# Designing an antibody Fv against a Tox-MPTase4 domain protein

The target is a Tox-MPTase4 domain-containing protein from Alphaproteobacteria.

Target sequence: MGYKMKSSVAKIIIENGLVEKKALPPGIQGVTYNDGTIAIDKNLSPVQQKIALSHERVHRDQILRGDLSYDDENIYWKGKKYPRKNMKEGFPKLEWEAEAYKKQSKK

Starting heavy chain (HC) and light chain (LC), each numbered sequentially: VH: EVQLQQSGAELVKPGASVKLSCTASGFTDNNYDIHWVKQRPEKGLEWIGRIDLEDGSTKYDPKFQDKATITADTSSNTAYLQLSSLTSEDTAVYYCAGRYSSGLDYWGQGTTLTVSS VL: DIQMTQSPASLSASVGETVTITCRASGNRDALVAWYQQKQGKSPQLLVYNIRFLADGVPSRFSGSGSGTQYSLKINSLQPEDFGSYYCQHLLSPPYTFGGGTKLEIK

Predicted complex (target, then binder):
Amino acid sequence: MGYKMKSSVAKIIIENGLVEKKALPPGIQGVTYNDGTIAIDKNLSPVQQKIALSHERVHRDQILRGDLSYDDENIYWKGKKYPRKNMKEGFPKLEWEAEAYKKQSKK
Amino acid sequence: EVQLQQSGAELVKPGASVKLSCTASGFTDNNYDIHWVKQRPEKGLEWIGRIDLEDGSTKYDPKFQDKATITADTSSNTAYLQLSSLTSEDTAVYYCAGRYSSGLDYWGQGTTLTVSS
Amino acid sequence: DIQMTQSPASLSASVGETVTITCRASGNRDALVAWYQQKQGKSPQLLVYNIRFLADGVPSRFSGSGSGTQYSLKINSLQPEDFGSYYCQHLLSPPYTFGGGTKLEIK
Repeated sequence: MGYKMKSSVAKIIIENGLVEKKALPPGIQGVTYNDGTIAIDKNLSPVQQKIALSHERVHRDQILRGDLSYDDENIYWKGKKYPRKNMKEGFPKLEWEAEAYKKQSKK
Repeated sequence: EVQLQQSGAELVKPGASVKLSCTASGFTDNNYDIHWVKQRPEKGLEWIGRIDLEDGSTKYDPKFQDKATITADTSSNTAYLQLSSLTSEDTAVYYCAGRYSSGLDYWGQGTTLTVSS
Repeated sequence: DIQMTQSPASLSASVGETVTITCRASGNRDALVAWYQQKQGKSPQLLVYNIRFLADGVPSRFSGSGSGTQYSLKINSLQPEDFGSYYCQHLLSPPYTFGGGTKLEIK
């Protein structure tokens, strides 16, 4: 028996992960939550949705292995704090984003 | 290794102010937050606020906004909690705690504040 | 502001039993949850960070889980040193509120 919970972060982390498609704020193609669930912008084309999902699955793996977490003010990466106000989210030079961009472009 | 050493117990009269200190050692940089936590015997842990030691910014629980002031002196690796207009409700143990990551990783030993006439 | 409703407030159990303590977040968004142990007369100590990861030196009989609004700390095969108080904390956005606590007593 399978369930689908309806809250924005009510998705259960299962071995395969849960992915929700919904409207996201402008400029945001995907979000990975601390519990490992993923939201992808519903308004992207199907091709763009696949790329975004591939990107967010890297962040999910980073979260589930304990390297990545965040709160509203900071990103925490490998035991260090990076204030969100000093960065552009999704920027490829950020260490956690570099892995995601590299892996999303592999064939 | 990181350690947080808090100032000694305080006995103060209602209406006074007090300034509690929390001195950190074993840090290699300022990339952490210091949080202050109140504990009355039967109320559990209450988060007061935090200071980011890298940029000096503060955040408070609204119910402590007019009671508490958090400051820091990075040259001495010391954070401070000032409590004003003390009443018996301020009698508690006050903890400082350091946050490097997804939890309050290090805790001071606590400072007992007694407000008594 | 997110409130953490922790239950039970007190719990009696015998050495060797398994217990579960729960926290419910008042929101329906992502949560960053930590768990603390406080032994009588001592400062709190971090047990679990980011929902499910054990702090250094914490025995594997402790585990954290959860998603959405529901989070749990499970203690398998209770030992005499496990008796004390337990608190959850929400760490996603200020104020970083604690649950009301659970006092775990030997029966």

All structures and binding outcomes here were estimated computationally, and none has been measured.

## Mutant 1

LC D30->T and LC I51->T decreased predicted affinity relative to the starting design. In CDR-L1, T30 still touched target Y33 but lost the aspartate's hydrogen bonds to target N34 and Y70. In CDR-L2, the smaller T51 no longer rested against target N34 and D35. The starting design remained the current lead.

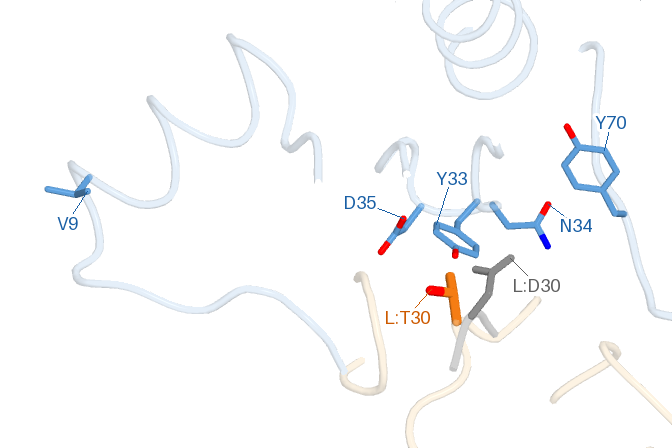
LC D30->T near target Y33, N34, D35 and Y70, with the old side chain gray, the new one orange and target residues blue. Here and below, any dashes link polar atoms that lie close in one sampled model; the text counts only contacts that most of the models share.

## Mutant 2

LC R52->N, LC F53->V and LC S93->Y were predicted to weaken binding severely. F53 had covered target L64, R65 and G66, with R52 lying loosely nearby, while S93 had touched target D72. The mutant could not be placed reliably on the target, so the cause remained unclear.

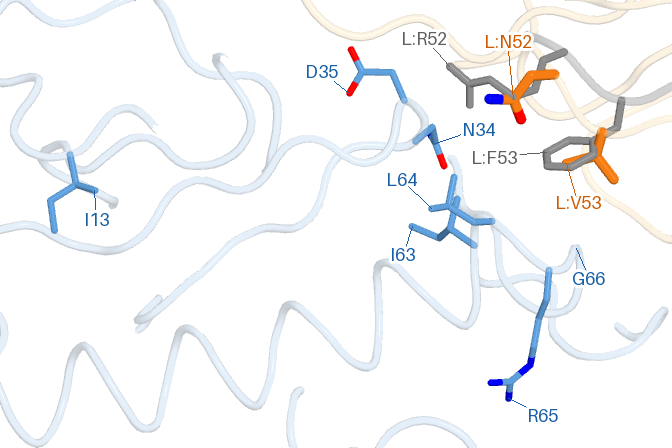
LC R52->N and LC F53->V near target N34, D35 and I63 to G66.

## Mutant 3

With LC F53->R and LC L92->M, predicted binding was essentially unchanged. R53 traded packing on target L64 for hydrogen bonds to the backbone of L64 and R65. In CDR-L3, M92 kept the backbone hydrogen bond to target D72 and extended its packing from Y70 and D71 to D72. Neither substitution was kept.

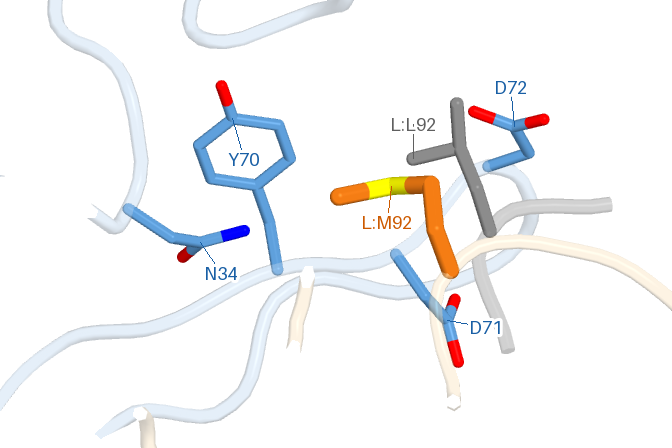
LC L92->M beside target Y70, D71 and D72.

## Mutant 4

Combining HC N31->Y, HC D52->V and LC Y96->M was predicted to diminish binding. Target K81 lost both a backbone hydrogen bond from HC N31 and a salt bridge from HC D52, which valine cannot form. LC M96 also lacked the hydroxyl that had bonded to target E73.

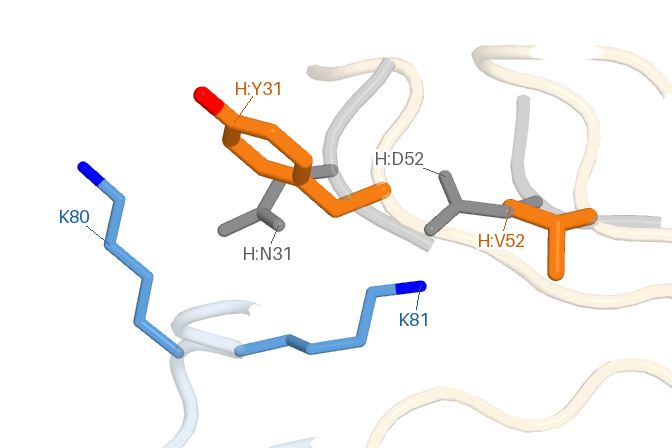
HC N31->Y and HC D52->V near target K80 and K81.

## Mutant 5

HC S101->M, LC S93->H and LC Y96->N left predicted affinity about level. In CDR-H3, M101 reached target G79, whereas serine had only grazed Y76. LC H93 added a hydrogen bond to target D72, but LC N96 lost the one to E73. These effects may have cancelled, and the current lead stood.

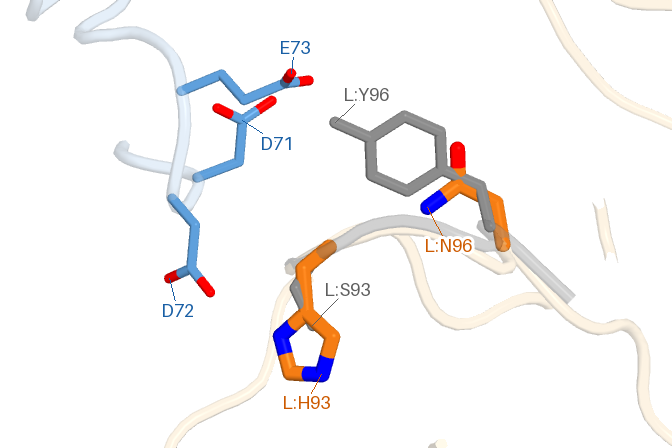
LC S93->H and LC Y96->N near target D71, D72 and E73.

## Mutant 6

HC S101->T, LC A31->L and LC L92->W increased predicted affinity. The broad ring of LC W92 lay across target Y70, D71 and D72, with the backbone hydrogen bond preserved, and HC T101 packed against target Y76 and G79. LC L31 remained peripheral, although neighboring L32 now met target Y70 and LC R52 bonded to the N34 backbone. Fuller packing plausibly helped, but no substitution could be credited alone. This mutant became the current lead.

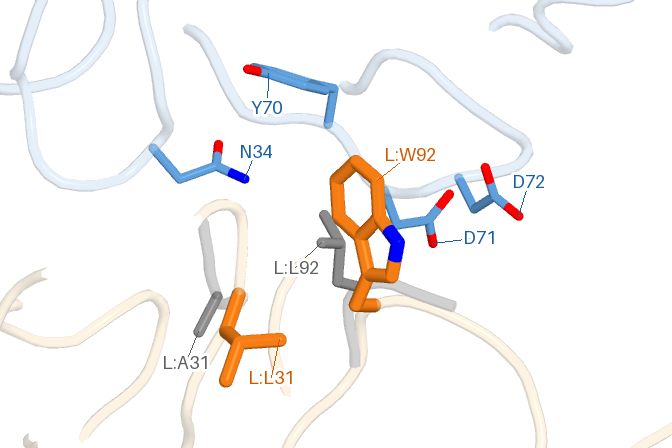
LC L92->W and LC A31->L near target N34, Y70, D71 and D72.

## Mutant 7

Predicted binding was reduced by HC D52->R, LC F53->L and LC Y96->R. LC R96 formed salt bridges with target D71, D72 and E73, and HC R52 also reached E73. However, HC R52 replaced a salt bridge to target K81 with a positive charge close to K81 and K85, and LC L53 touched only target G66. Repulsion and lost packing may have outweighed the new ion pairs.

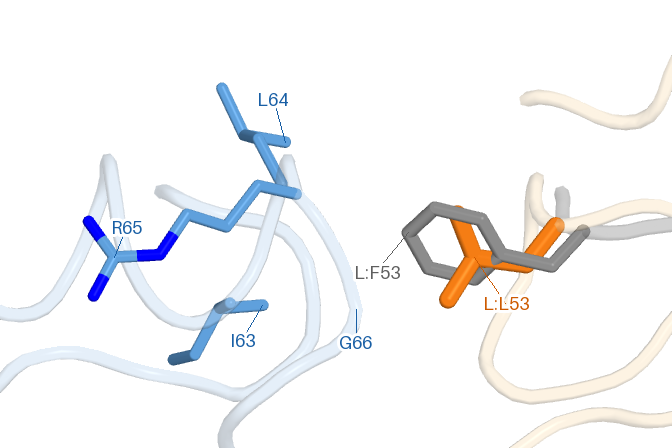
LC F53->L beside target I63, L64, R65 and G66.

## Mutant 8

LC R29->V with LC R52->H caused a large decrease in predicted affinity. R29 had hydrogen-bonded to target T37, while R52 had bonded to the target N34 backbone and packed on L64. Shorter side chains might not span those distances, but no dependable binding pose emerged to check this.

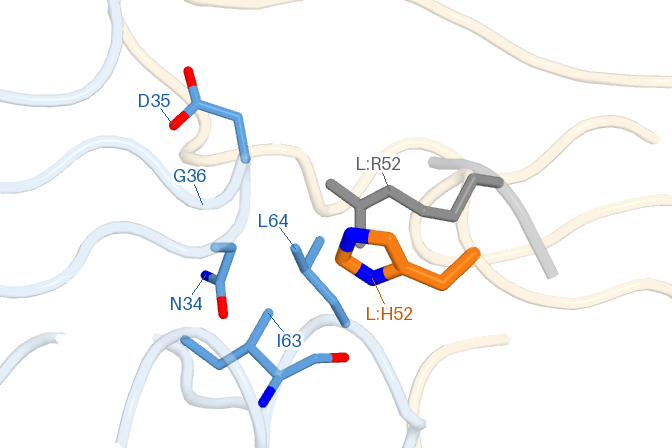
LC R52->H, laid onto the earlier design's pose, near target N34, D35, G36, I63 and L64.

## Mutant 9

LC N50->L and LC F53->V were predicted to weaken binding. L50 packed on target N34, I63 and S69, which asparagine had only brushed. V53, like leucine before it, kept G66 but lost target L64 and R65, suggesting that small aliphatic side chains covered this helix end poorly. LC R52 also lost its hydrogen bond to target N34.

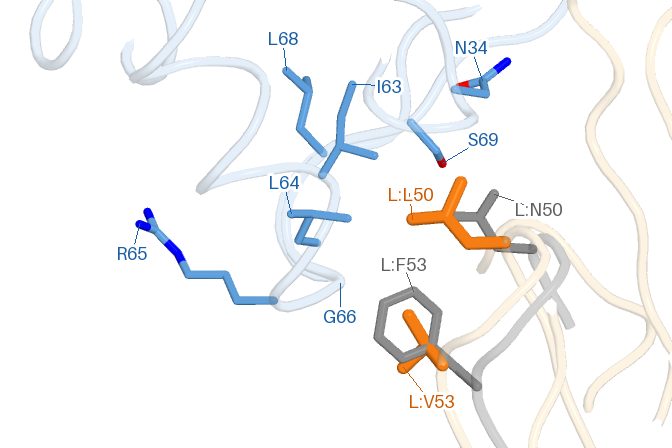
LC N50->L and LC F53->V near target N34, I63 to G66, L68 and S69.

## Mutant 10

LC R29->E, LC N50->Y and LC S93->L sharply diminished predicted binding. R29 had bonded to target T37, N50 had lain loosely near I63, and S93 had touched D72. Reversing the charge near target E20 and D35 could have been repulsive, and the bulkier residues could have crowded the interface. Without a reliable pose, both ideas remained conjecture.

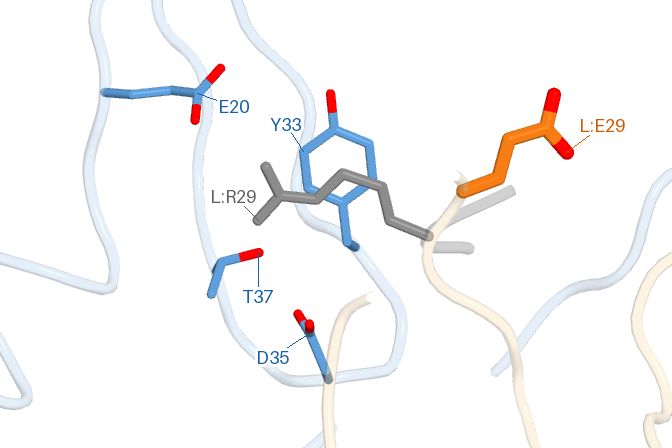
LC R29->E, laid onto the earlier design's pose, near target E20, Y33, D35 and T37.

## Mutant 11

HC T101->S and LC D30->N improved predicted binding. In the current lead, LC D30 had only packed on target Y33. N30 added packing on Y70 and hydrogen bonds to Y70 and to both the side chain and backbone of N34. A neutral amide can donate hydrogen bonds and probably suited the vicinity of acidic target D35. The restored HC S101 kept target Y76 but lost G79, so N30 seemed the likelier contributor. Both substitutions were carried forward.

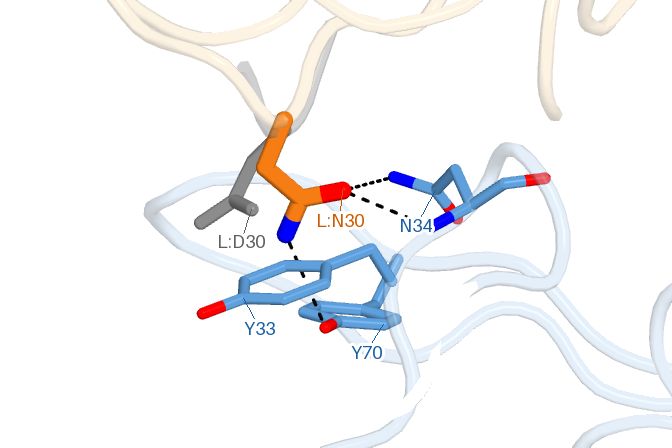
LC D30->N beside target Y33, N34 and Y70.

## Mutant 12

HC S101->T, HC G103->A and LC F53->H made no appreciable difference to predicted affinity. LC H53 kept target L64 and G66, exchanging R65 packing for a hydrogen bond to the I63 backbone. HC T101 regained target G79, HC A103 made no lasting contact, and HC S102 lost its bond to target S69. The current lead was retained.

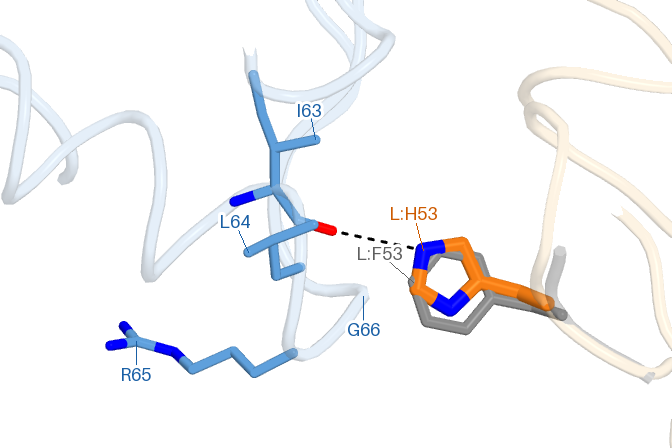
LC F53->H beside target I63, L64, R65 and G66.

## Mutant 13

After LC N30->W, LC L91->H and LC P94->N, predicted binding was about the same. W30 gave up the amide's hydrogen bonds but packed on target V31, Y33 and Y70 and bonded to N34 through its backbone. Added packing may have compensated, as may a new salt bridge from HC K59 to target E73. LC positions 91 and 94 made little contact before or after. None of the substitutions was adopted.

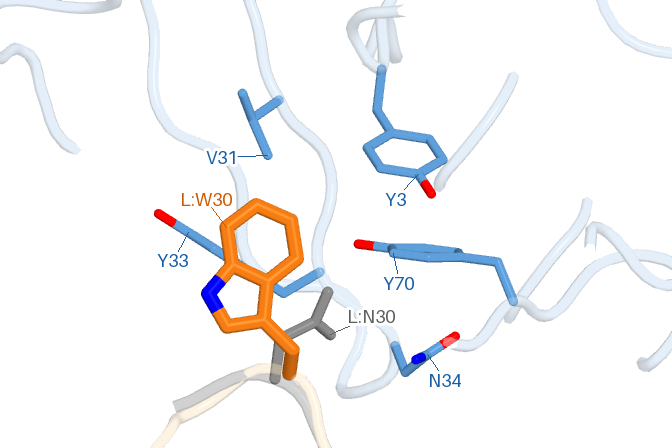
LC N30->W near target Y3, V31, Y33, N34 and Y70.

## Mutant 14

HC Y100->K together with LC F53->H was predicted to boost binding. LC H53 again packed on target L64 and G66 and bonded to the I63 backbone. HC K100, like the tyrosine, only skimmed target Y76 and G79, now also approaching K81. Since H53 had brought no net gain in mutant 12, K100 may have mattered, but its contacts did not explain how. This pair entered the current lead.

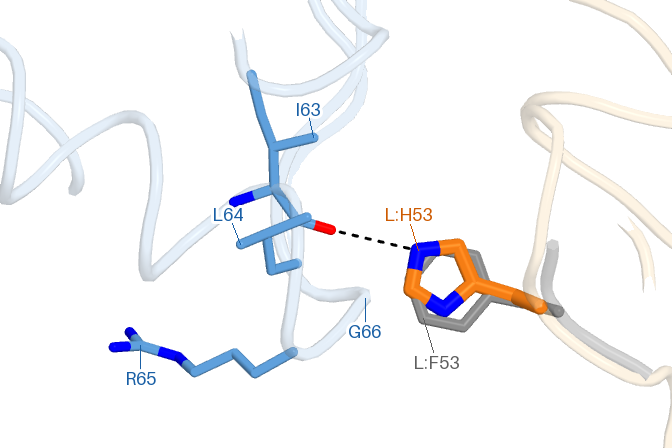
LC F53->H near target I63 to G66.

## Mutant 15

HC D52->W and LC I51->R greatly reduced predicted binding. HC W52 packed on target K81 but, like valine and arginine there, could not pair with its charge. LC R51 lost packing on target N34 and touched D35 without forming a salt bridge. LC R52 also lost a hydrogen bond to the target D35 backbone.

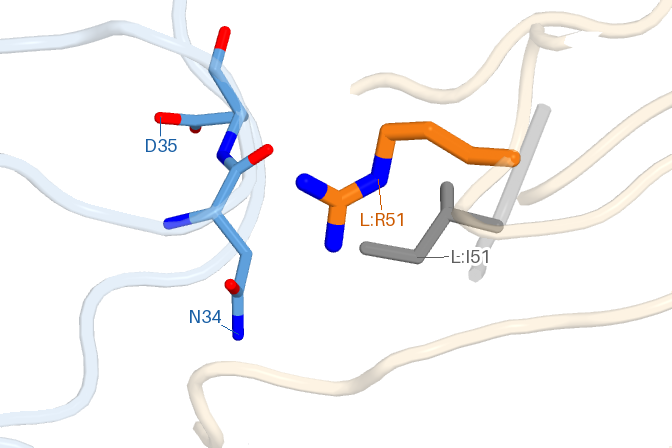
LC I51->R beside target N34 and D35.

## Mutant 16

Predicted affinity decreased with HC S101->I and LC R29->N. In the current lead, LC R29 packed on target Y33, formed a salt bridge with D35 and hydrogen-bonded to T37. The short, neutral asparagine did none of this, which probably contributed. HC I101 exchanged target Y76 for G79.

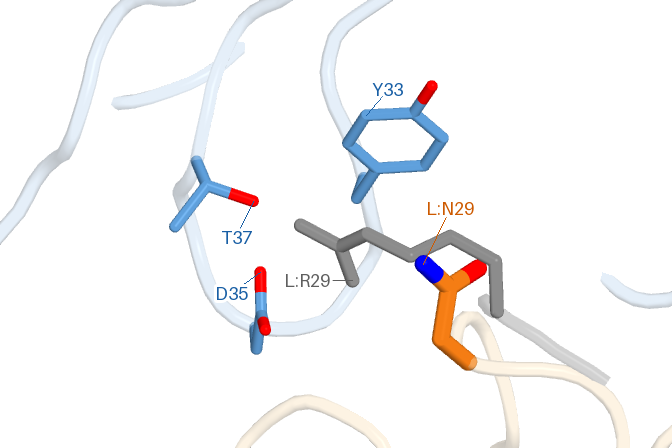
LC R29->N near target Y33, D35 and T37.

## Mutant 17

HC D55->I and LC S93->G were predicted to weaken binding. In CDR-H2, isoleucine removed the salt bridge to target K85, while LC G93, lacking a side chain, scarcely met target D72. LC R29 also switched its salt bridge from target D35 to E20. The current lead was unchanged.

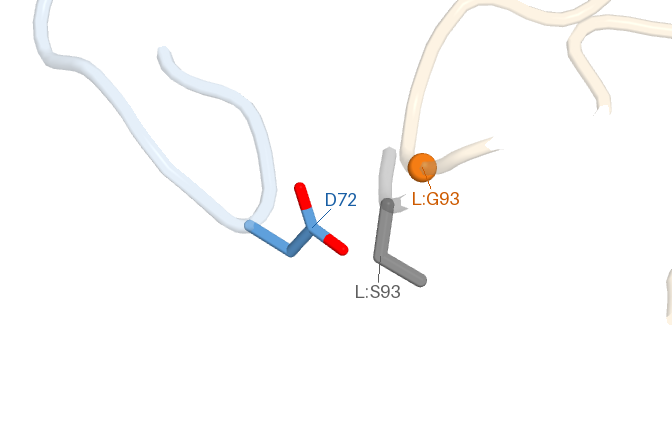
LC S93->G beside target D72.

## The final design

Mutant 14 was the best design overall, with a confidently modelled interface and much stronger predicted binding than the start. It carried HC Y100->K, LC D30->N, LC A31->L, LC F53->H and LC L92->W.

Final sequences: VH: EVQLQQSGAELVKPGASVKLSCTASGFTDNNYDIHWVKQRPEKGLEWIGRIDLEDGSTKYDPKFQDKATITADTSSNTAYLQLSSLTSEDTAVYYCAGRKSSGLDYWGQGTTLTVSS VL: DIQMTQSPASLSASVGETVTITCRASGNRNLLVAWYQQKQGKSPQLLVYNIRHLADGVPSRFSGSGSGTQYSLKINSLQPEDFGSYYCQHLWSPPYTFGGGTKLEIK

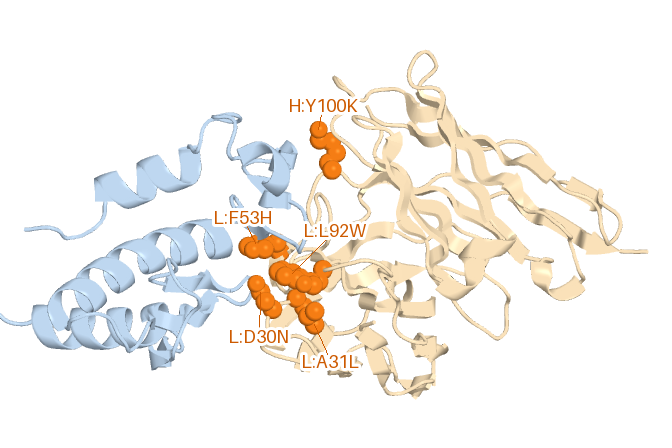
The final complex, with the target pale blue, the binder pale orange and side chains that differ from the start as orange spheres.

## What this target wants from a binder

The predictions favored matched charges on the heavy chain: HC D33 and D52 against target K81, HC D55 against K85, HC R50 against E73, and HC R99 against D71.

On the light chain, they favored long, basic R29 and R52 around target N34 and D35, with I51 packed alongside. LC position 30 suited a neutral amide and tolerated tryptophan. LC position 53 accepted phenylalanine, histidine or arginine against the helix end at target L64. A large side chain at LC 92, tryptophan in the best design, covered target Y70 to D72, with serine or histidine at LC 93.

Because substitutions were always made in groups, these preferences are inferences. The predictions argued against removing HC D52 or D55, replacing LC R29, I51 or R52, and placing valine or leucine at LC 53. Extra salt bridges did not ensure stronger predicted binding when they came with like charges close together and lost packing.